Interviewer: Which surface of the Clp protease adaptor ClpS, from the Bacteroidota/Chlorobiota group, does this nanobody cover? Numbering runs sequentially along each chain, with no antibody scheme.

The target is: MTQANKPASTEETLELEDVETSASEPWRVILYNDEDHTFEEVIAQLIKAIQCTREKASQLTFEVHHHGSAVVYEGEFDKALRVKAILEEIDLITEIKG

The starting nanobody is: EVQLVESGGGLVQPGGSLRLSCAASGRVRFFKYSAWYRQAPGKGRELVAGIDSRGGRFYADSVKGRFTISRDNAKNTLYLQMNSLRPEDTAVYYCVALGPSDPGGEIYLGGTYGYWGQGTLVTVSS

A model of the two together, with the target as the first chain:
């Protein structure tokens, strides 16, 4: 009934549409250093964006501070876009590279 | 006037252990964040292990399960226990502490002043 008429439906439709999601993974989200954010602000936003432990967020924040940048996410493009958007909610400087 | 002094480096065979110490001089606690970095010849500095402002510990993937970072606030001393050492662990090891650069007590992503020790050499070789 509804499933045939609603192409963006659930698991079955998903299976049919994206079986051949090949190629351009992983996409990387890069976080860059800046002078406008505290460590605690960055740590909190990283936890929100990539759903990591505080310890991982602290590690990434250290790396950004000392190396100028860090890759904070590798994976699917749609998720990379969401991660970038969440980080930029507080004006963090980010980039996506493929 | 804060100084960080590392000690405990030396020559050790593969599979061996060493314990590094980093003593802070003066009456300063270890700051909000502290870490060990290392630099192998011809390479850049890399993070080895750290302790965040809540006491959470983090490690580089290459040392996870082999190294343990700890801190004794009463002695103002940071430690790195290194077990199952490998030749690729050969490097100069540096202690780092990050503290606030102004009276507000905040640590900023950029521009925050950190203190570095002079380093202690660890050589893992048969």

Designer: It covers the target's loop from N33 to T38, the helix beginning around F39, and a helical face from R54 to H67. Binder CDR3 runs along the loop, while CDR2 sits near target R54. All structures and outcomes here are computed predictions, not assay measurements. Each mutant is compared with the parent, the best design so far, and residues are the binder's unless marked as the target's.

Interviewer: What does I107M+G110D do?

Designer: In CDR3, I107 rests on target F39 and shares a backbone hydrogen bond with it, while the G110 backbone bonds to target N33 and D34. The mutant scores far below the parent and has no reliable pose. Aspartate may be unwelcome beside this acidic loop, though methionine could also contribute.

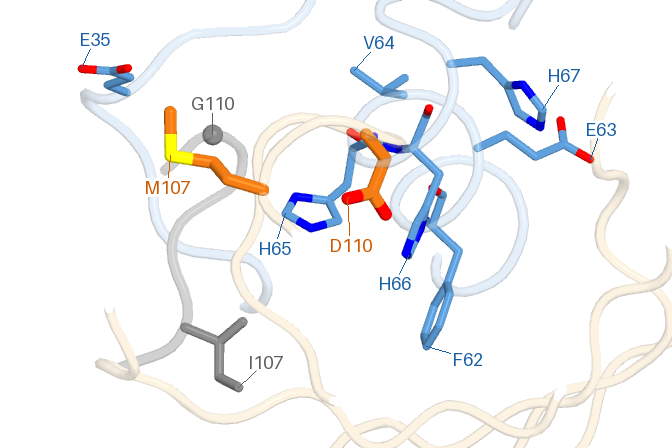
G110D and I107M are overlaid on the parent's pose near target E35 and F62 to H67, with old side chains gray, new ones orange and target residues blue. Dashes in these pictures mark polar contacts in a single prediction; some don't hold up in repeat predictions, and the text doesn't count them.

Interviewer: And S53Y+L109I?

Designer: S53 in CDR2 hydrogen-bonds to target E40 and R54. L109 in CDR3 nestles among target N33, V42 and V64. The pair is predicted to impair binding greatly. Y53 touches target E40 but loses both hydrogen bonds. I109 keeps the backbone bonds to target H37 and H65, yet trades target N33 and V64 for D34. Either loss could matter.

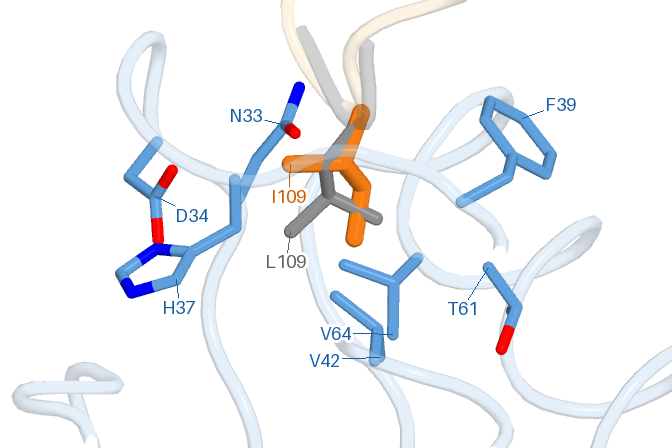
L109I is shown among target N33, D34, H37, V42 and V64.

Interviewer: How about S34N+L98G+G110Y?

Designer: S34 in CDR1 grazes target F62, L98 in CDR3 lies against target F39, F62 and H65, and G110 holds the target loop. This scores far below the parent. Y110 reaches target N33, D34 and E35, but positions 34 and 98 lose steady contact, the pose shifts, and A35 leaves target F62. Removing the leucine plausibly hollows out the hydrophobic centre.

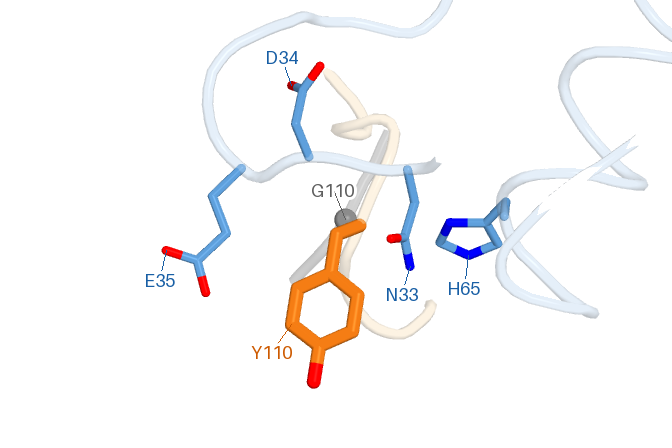
G110Y appears beside target N33, D34, E35 and H65.

Interviewer: What happens with D52Y+S53Y?

Designer: D52 in CDR2 forms a salt bridge with target R54 and a hydrogen bond with target S58, next to the bonds from S53. Predicted binding is severely impaired, and the nanobody cannot be placed with confidence. Bulky rings probably cannot reproduce this compact polar network.

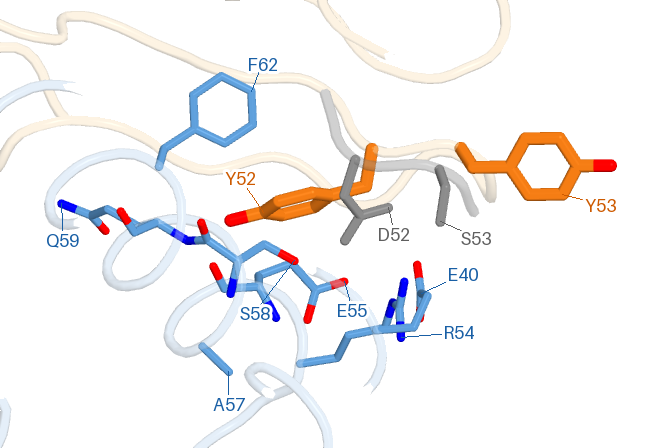
D52Y and S53Y are overlaid on the parent's pose near target E40, R54 and S58.

Interviewer: And S53E+G56R+L98N?

Designer: S53 bonds to target E40 and R54, G56 in CDR2 brushes target E55, and L98 covers the target's aromatic patch. The mutant falls far below the parent, with its placement uncertain. Glutamate may repel target E40, and asparagine is a polar substitute in a greasy spot.

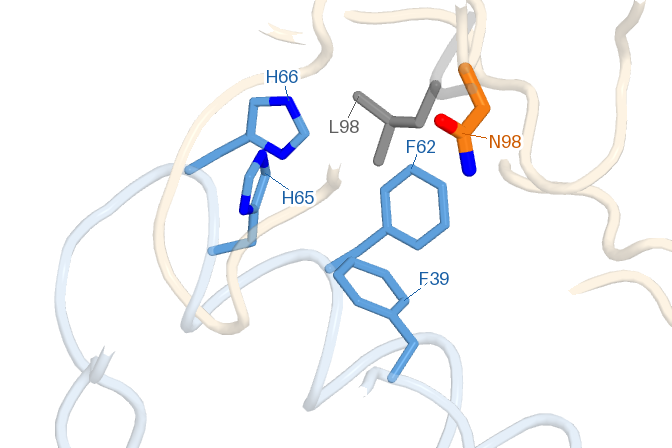
L98N is overlaid on the parent's pose among target F39, F62, H65 and H66.

Interviewer: What about R57T+G114D?

Designer: R57 in CDR2 only skims target E55, and G114 in CDR3 has no lasting contact. The pair is predicted to improve binding and becomes the parent. T57 stays peripheral, while D114 hydrogen-bonds to target H65 and H66 and rests against the former. A carboxylate suits histidine donors, so those bonds are a likely reason, although neither mutation appears alone.

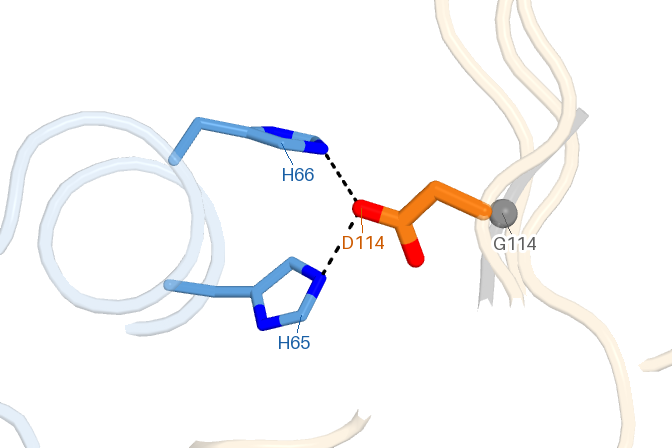
G114D is shown with target H65 and H66.

Interviewer: How does Y33F+Y108N fare?

Designer: Y33 in CDR1 leans on target F39 and F62 and hydrogen-bonds to target E40. Y108 in CDR3 lies over target D36, H37 and T38. The mutant scores far below the parent and lacks a trustworthy pose. Losing the hydroxyl at 33, the broad ring at 108, or both could explain it.

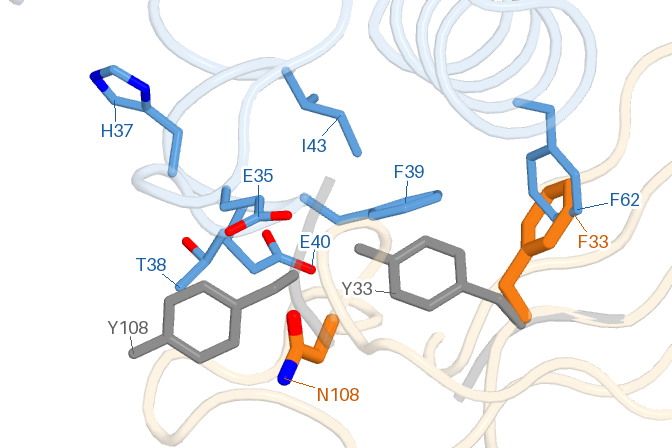
Y33F and Y108N are overlaid on the parent's pose near target H37 to E40 and F62.

Interviewer: And L98K+I107T+L109D?

Designer: L98 and I107 both meet target F39, and L109 reaches target V42 and V64. These mutations are predicted to impair binding sharply, leaving no dependable arrangement. Burying polar or charged groups on these nonpolar surfaces probably costs too much.

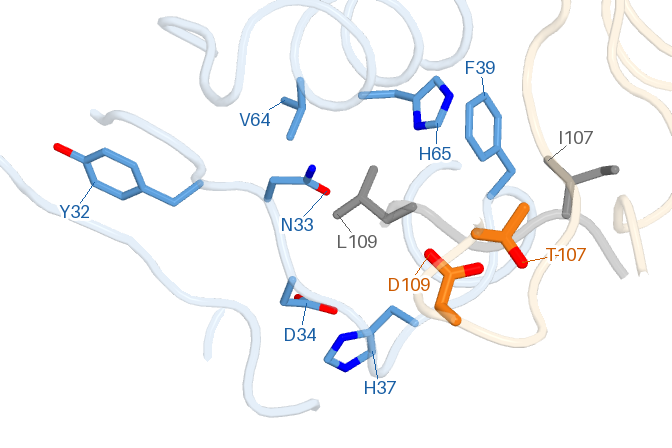
L109D and I107T are overlaid on the parent's pose near target N33, D34, F39 and V64.

Interviewer: What of S53A+L98A+L109R?

Designer: S53 supplies bonds to target E40 and R54, while the leucines cover target F62 and V64 respectively. This lands far below the parent, with no convincing pose. The alanines remove a hydroxyl and hydrophobic bulk, and arginine may be too long and charged for the space at 109.

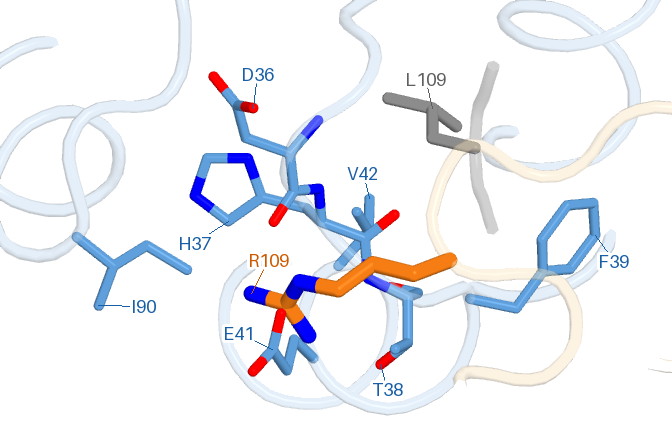
L109R is overlaid on the parent's pose near target D36 to F39 and V42.

Interviewer: What does I107L+D114Y give?

Designer: I107 sits on target F39, and D114 bonds to target H65 and H66. Predicted binding is greatly impaired. L107 keeps the same contacts, but Y114 merely brushes target H65, and framework Y37 loses its hydrogen bond to target H66. That suggests the damage lies around the histidines.

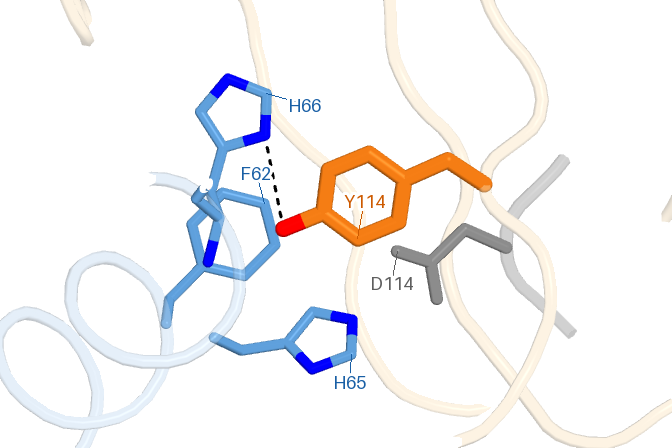
D114Y is shown beside target F62, H65 and H66.

Interviewer: And F58S+L109F+G110V?

Designer: F58 in CDR2 spans target E55, S58, Q59 and F62, while L109 and G110 grip the target loop. The mutant scores far below the parent, its pose unresolved. Serine offers much less surface, and the larger CDR3 residues may crowd the backbone pairing.

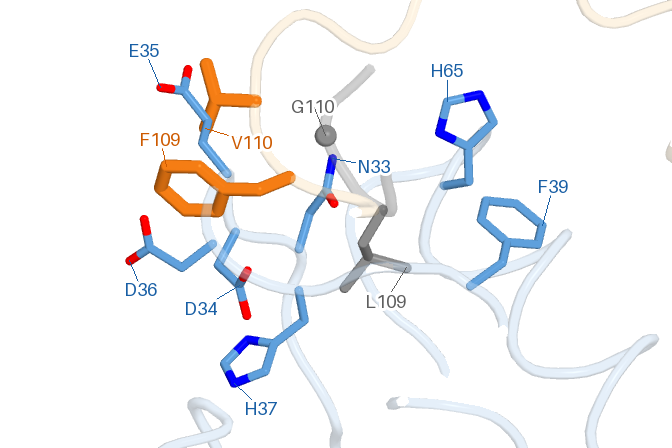
L109F and G110V are overlaid on the parent's pose near target N33 to H37, F39 and H65.

Interviewer: How about F58H+I107S+G111T?

Designer: F58 covers the target helix, I107 meets target F39, and G111 in CDR3 grazes target H65. The combination is predicted to impair binding heavily, and no reliable complex emerges. More polar residues at 58 and 107 may weaken packing, while threonine could restrict the loop.

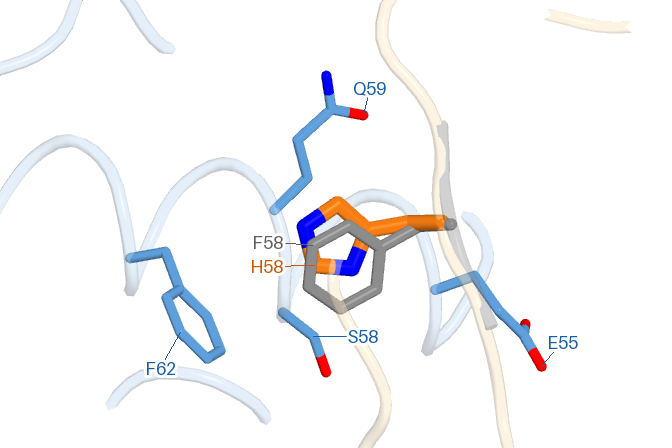
F58H is overlaid on the parent's pose beside target E55, S58, Q59 and F62.

Interviewer: And Y59H+G111A+D114I?

Designer: Y59 in CDR2 lightly touches target Q59, G111 skims target H65, and D114 bonds to target H65 and H66. This scores far below the parent, without a credible pose. An isoleucine side chain cannot hydrogen-bond, which is a plausible cause, though the other mutations may share the blame.

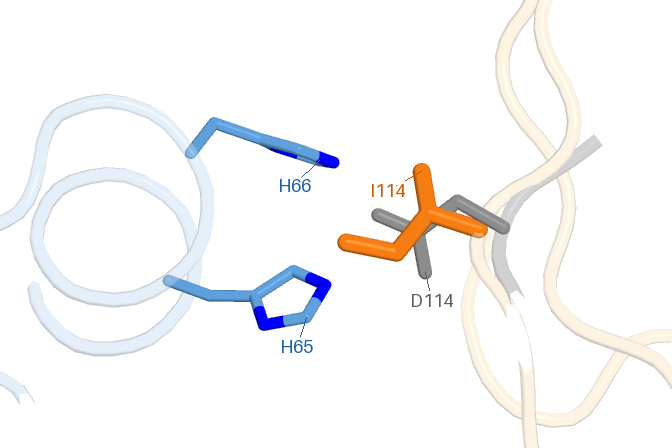
D114I is overlaid on the parent's pose beside target H65 and H66.

Interviewer: What happens with Y33N+D52N+Y108L?

Designer: Y33 engages target F39, E40 and F62, D52 pairs with target R54, and Y108 covers the target loop. Predicted binding is badly impaired, and the placement is uncertain. Giving up aromatic surface along with the salt bridge's negative charge probably loosens several anchors together.

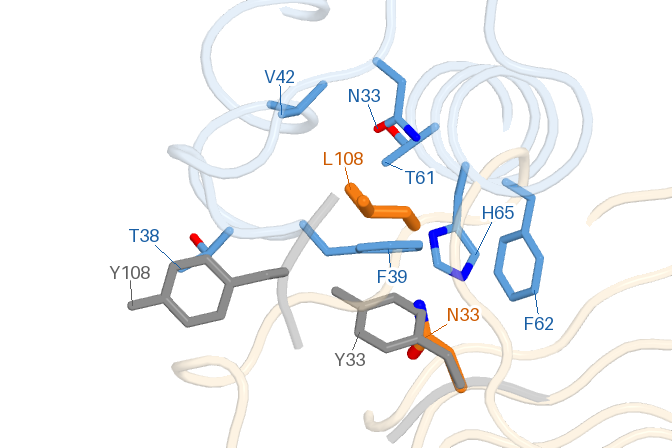
Y108L and Y33N are overlaid on the parent's pose near target T38, F39, F62 and H65.

Interviewer: And R54E+L98I+I107V?

Designer: Binder R54 in CDR2 lies against target R54, positive beside positive. L98 and I107 both contact target F39. The mutant scores above the parent and replaces it. E54 forms a salt bridge with target R54, despite sitting near the like charge of target E40. I98 keeps the leucine's partners and adds target H66, while V107 retains its packing and backbone bond. Charge matching and adjusted packing may both help.

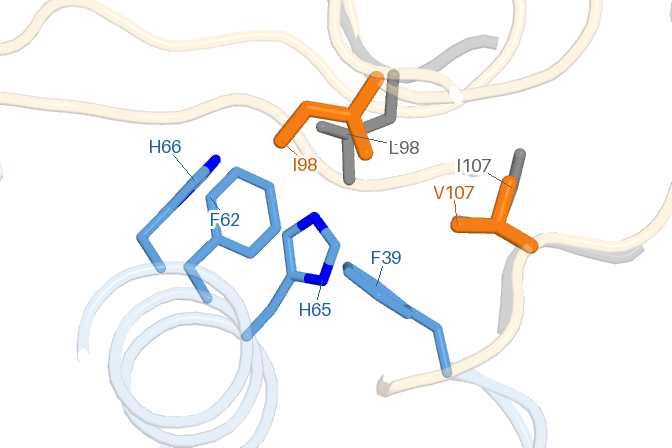
L98I and I107V are shown with target F39, F62, H65 and H66.

Interviewer: What does S34A+G99Q+T112A do?

Designer: S34 grazes target F62, while G99 and T112 in CDR3 make no consistent contact. The set is predicted to improve binding and is carried forward. A34 still grazes target F62, Q99 finds no steady partner, and A112 just reaches target H65. These contacts do not explain the gain.

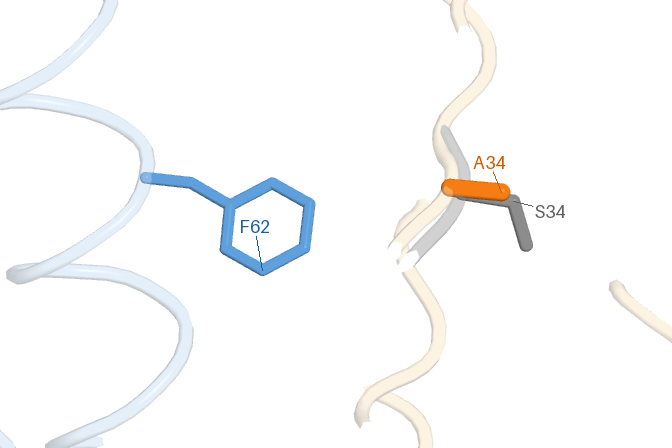
S34A is shown next to target F62.

Interviewer: How about F58N+V107I?

Designer: F58 lies along the target helix from E55 to F62, and V107 sits on target F39. This scores far below the parent. N58 hydrogen-bonds to target S58, but D52 loses its hold on that serine and A35 leaves target F62. Framework W116 gains contact with target H66. Since I107 keeps its contacts and served in earlier parents, the missing ring is the likelier cause.

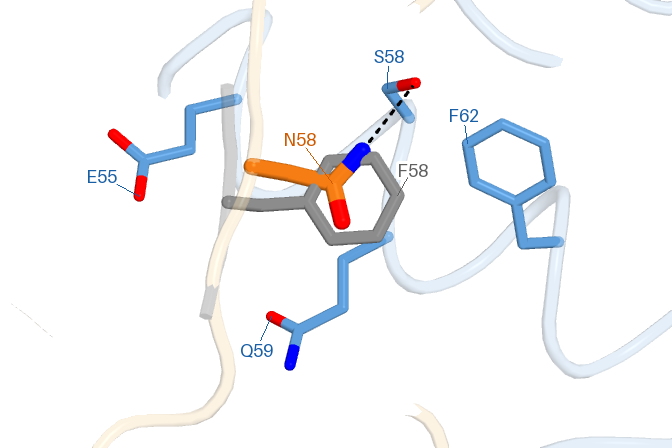
F58N appears with target E55, S58, Q59 and F62.

Interviewer: And A112L+D114L?

Designer: A112 brushes target H65, and D114 bonds to target H65 and H66. The pair is predicted to impair binding greatly. L112 has no stable contact, and L114 only skims target H65. Y37 loses its bond to target H66, and I98 leaves both histidines, although W116 now touches target H66. The aspartate appears to help organise this whole corner.

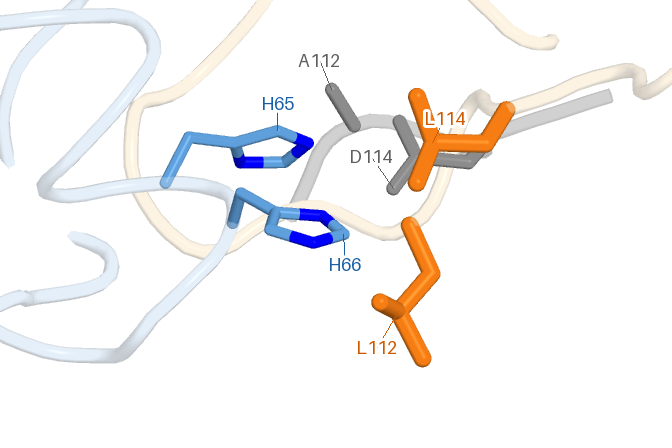
D114L and A112L are shown near target H65 and H66.

Interviewer: Which design comes out best overall?

Designer: The one carrying S34A+R54E+R57T+L98I+G99Q+I107V+T112A+G114D. It scores far above the starting nanobody, and its interface is predicted with confidence.

Its sequence is: EVQLVESGGGLVQPGGSLRLSCAASGRVRFFKYAAWYRQAPGKGRELVAGIDSEGGTFYADSVKGRFTISRDNAKNTLYLQMNSLRPEDTAVYYCVAIQPSDPGGEVYLGGAYDYWGQGTLVTVSS

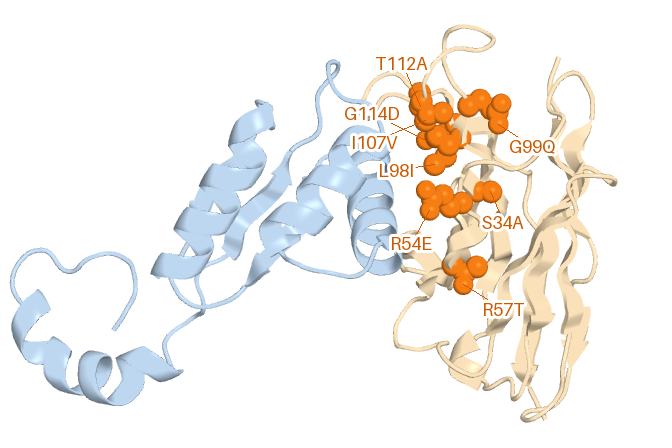
The whole final complex shows the target in pale blue, the binder in pale orange, and side chains that differ from the start as orange spheres.

Interviewer: So what does this target want from a binder?

Designer: The mutations come in groups, so preferences at single positions are inferences. The predictions favor a hydrophobic centre over target F39 and F62, with tyrosine at 33, phenylalanine at 58, and branched aliphatic residues such as I98 and V107. Along the target loop, they favor the ring of Y108, leucine at 109 and glycine at 110, with the CDR3 backbone hydrogen bonds intact.

Around that centre, they favor matched polar partners: acidic D52 and E54 for target R54, a small hydroxyl at 53 for target E40 and R54, and aspartate at 114 for target H65 and H66, supported by Y37. They disfavor tiny or polar residues at 98, charges at 109, larger residues at 110, bulky rings at 52 and 53, polar replacements for F58, and hydrophobic replacements for D114.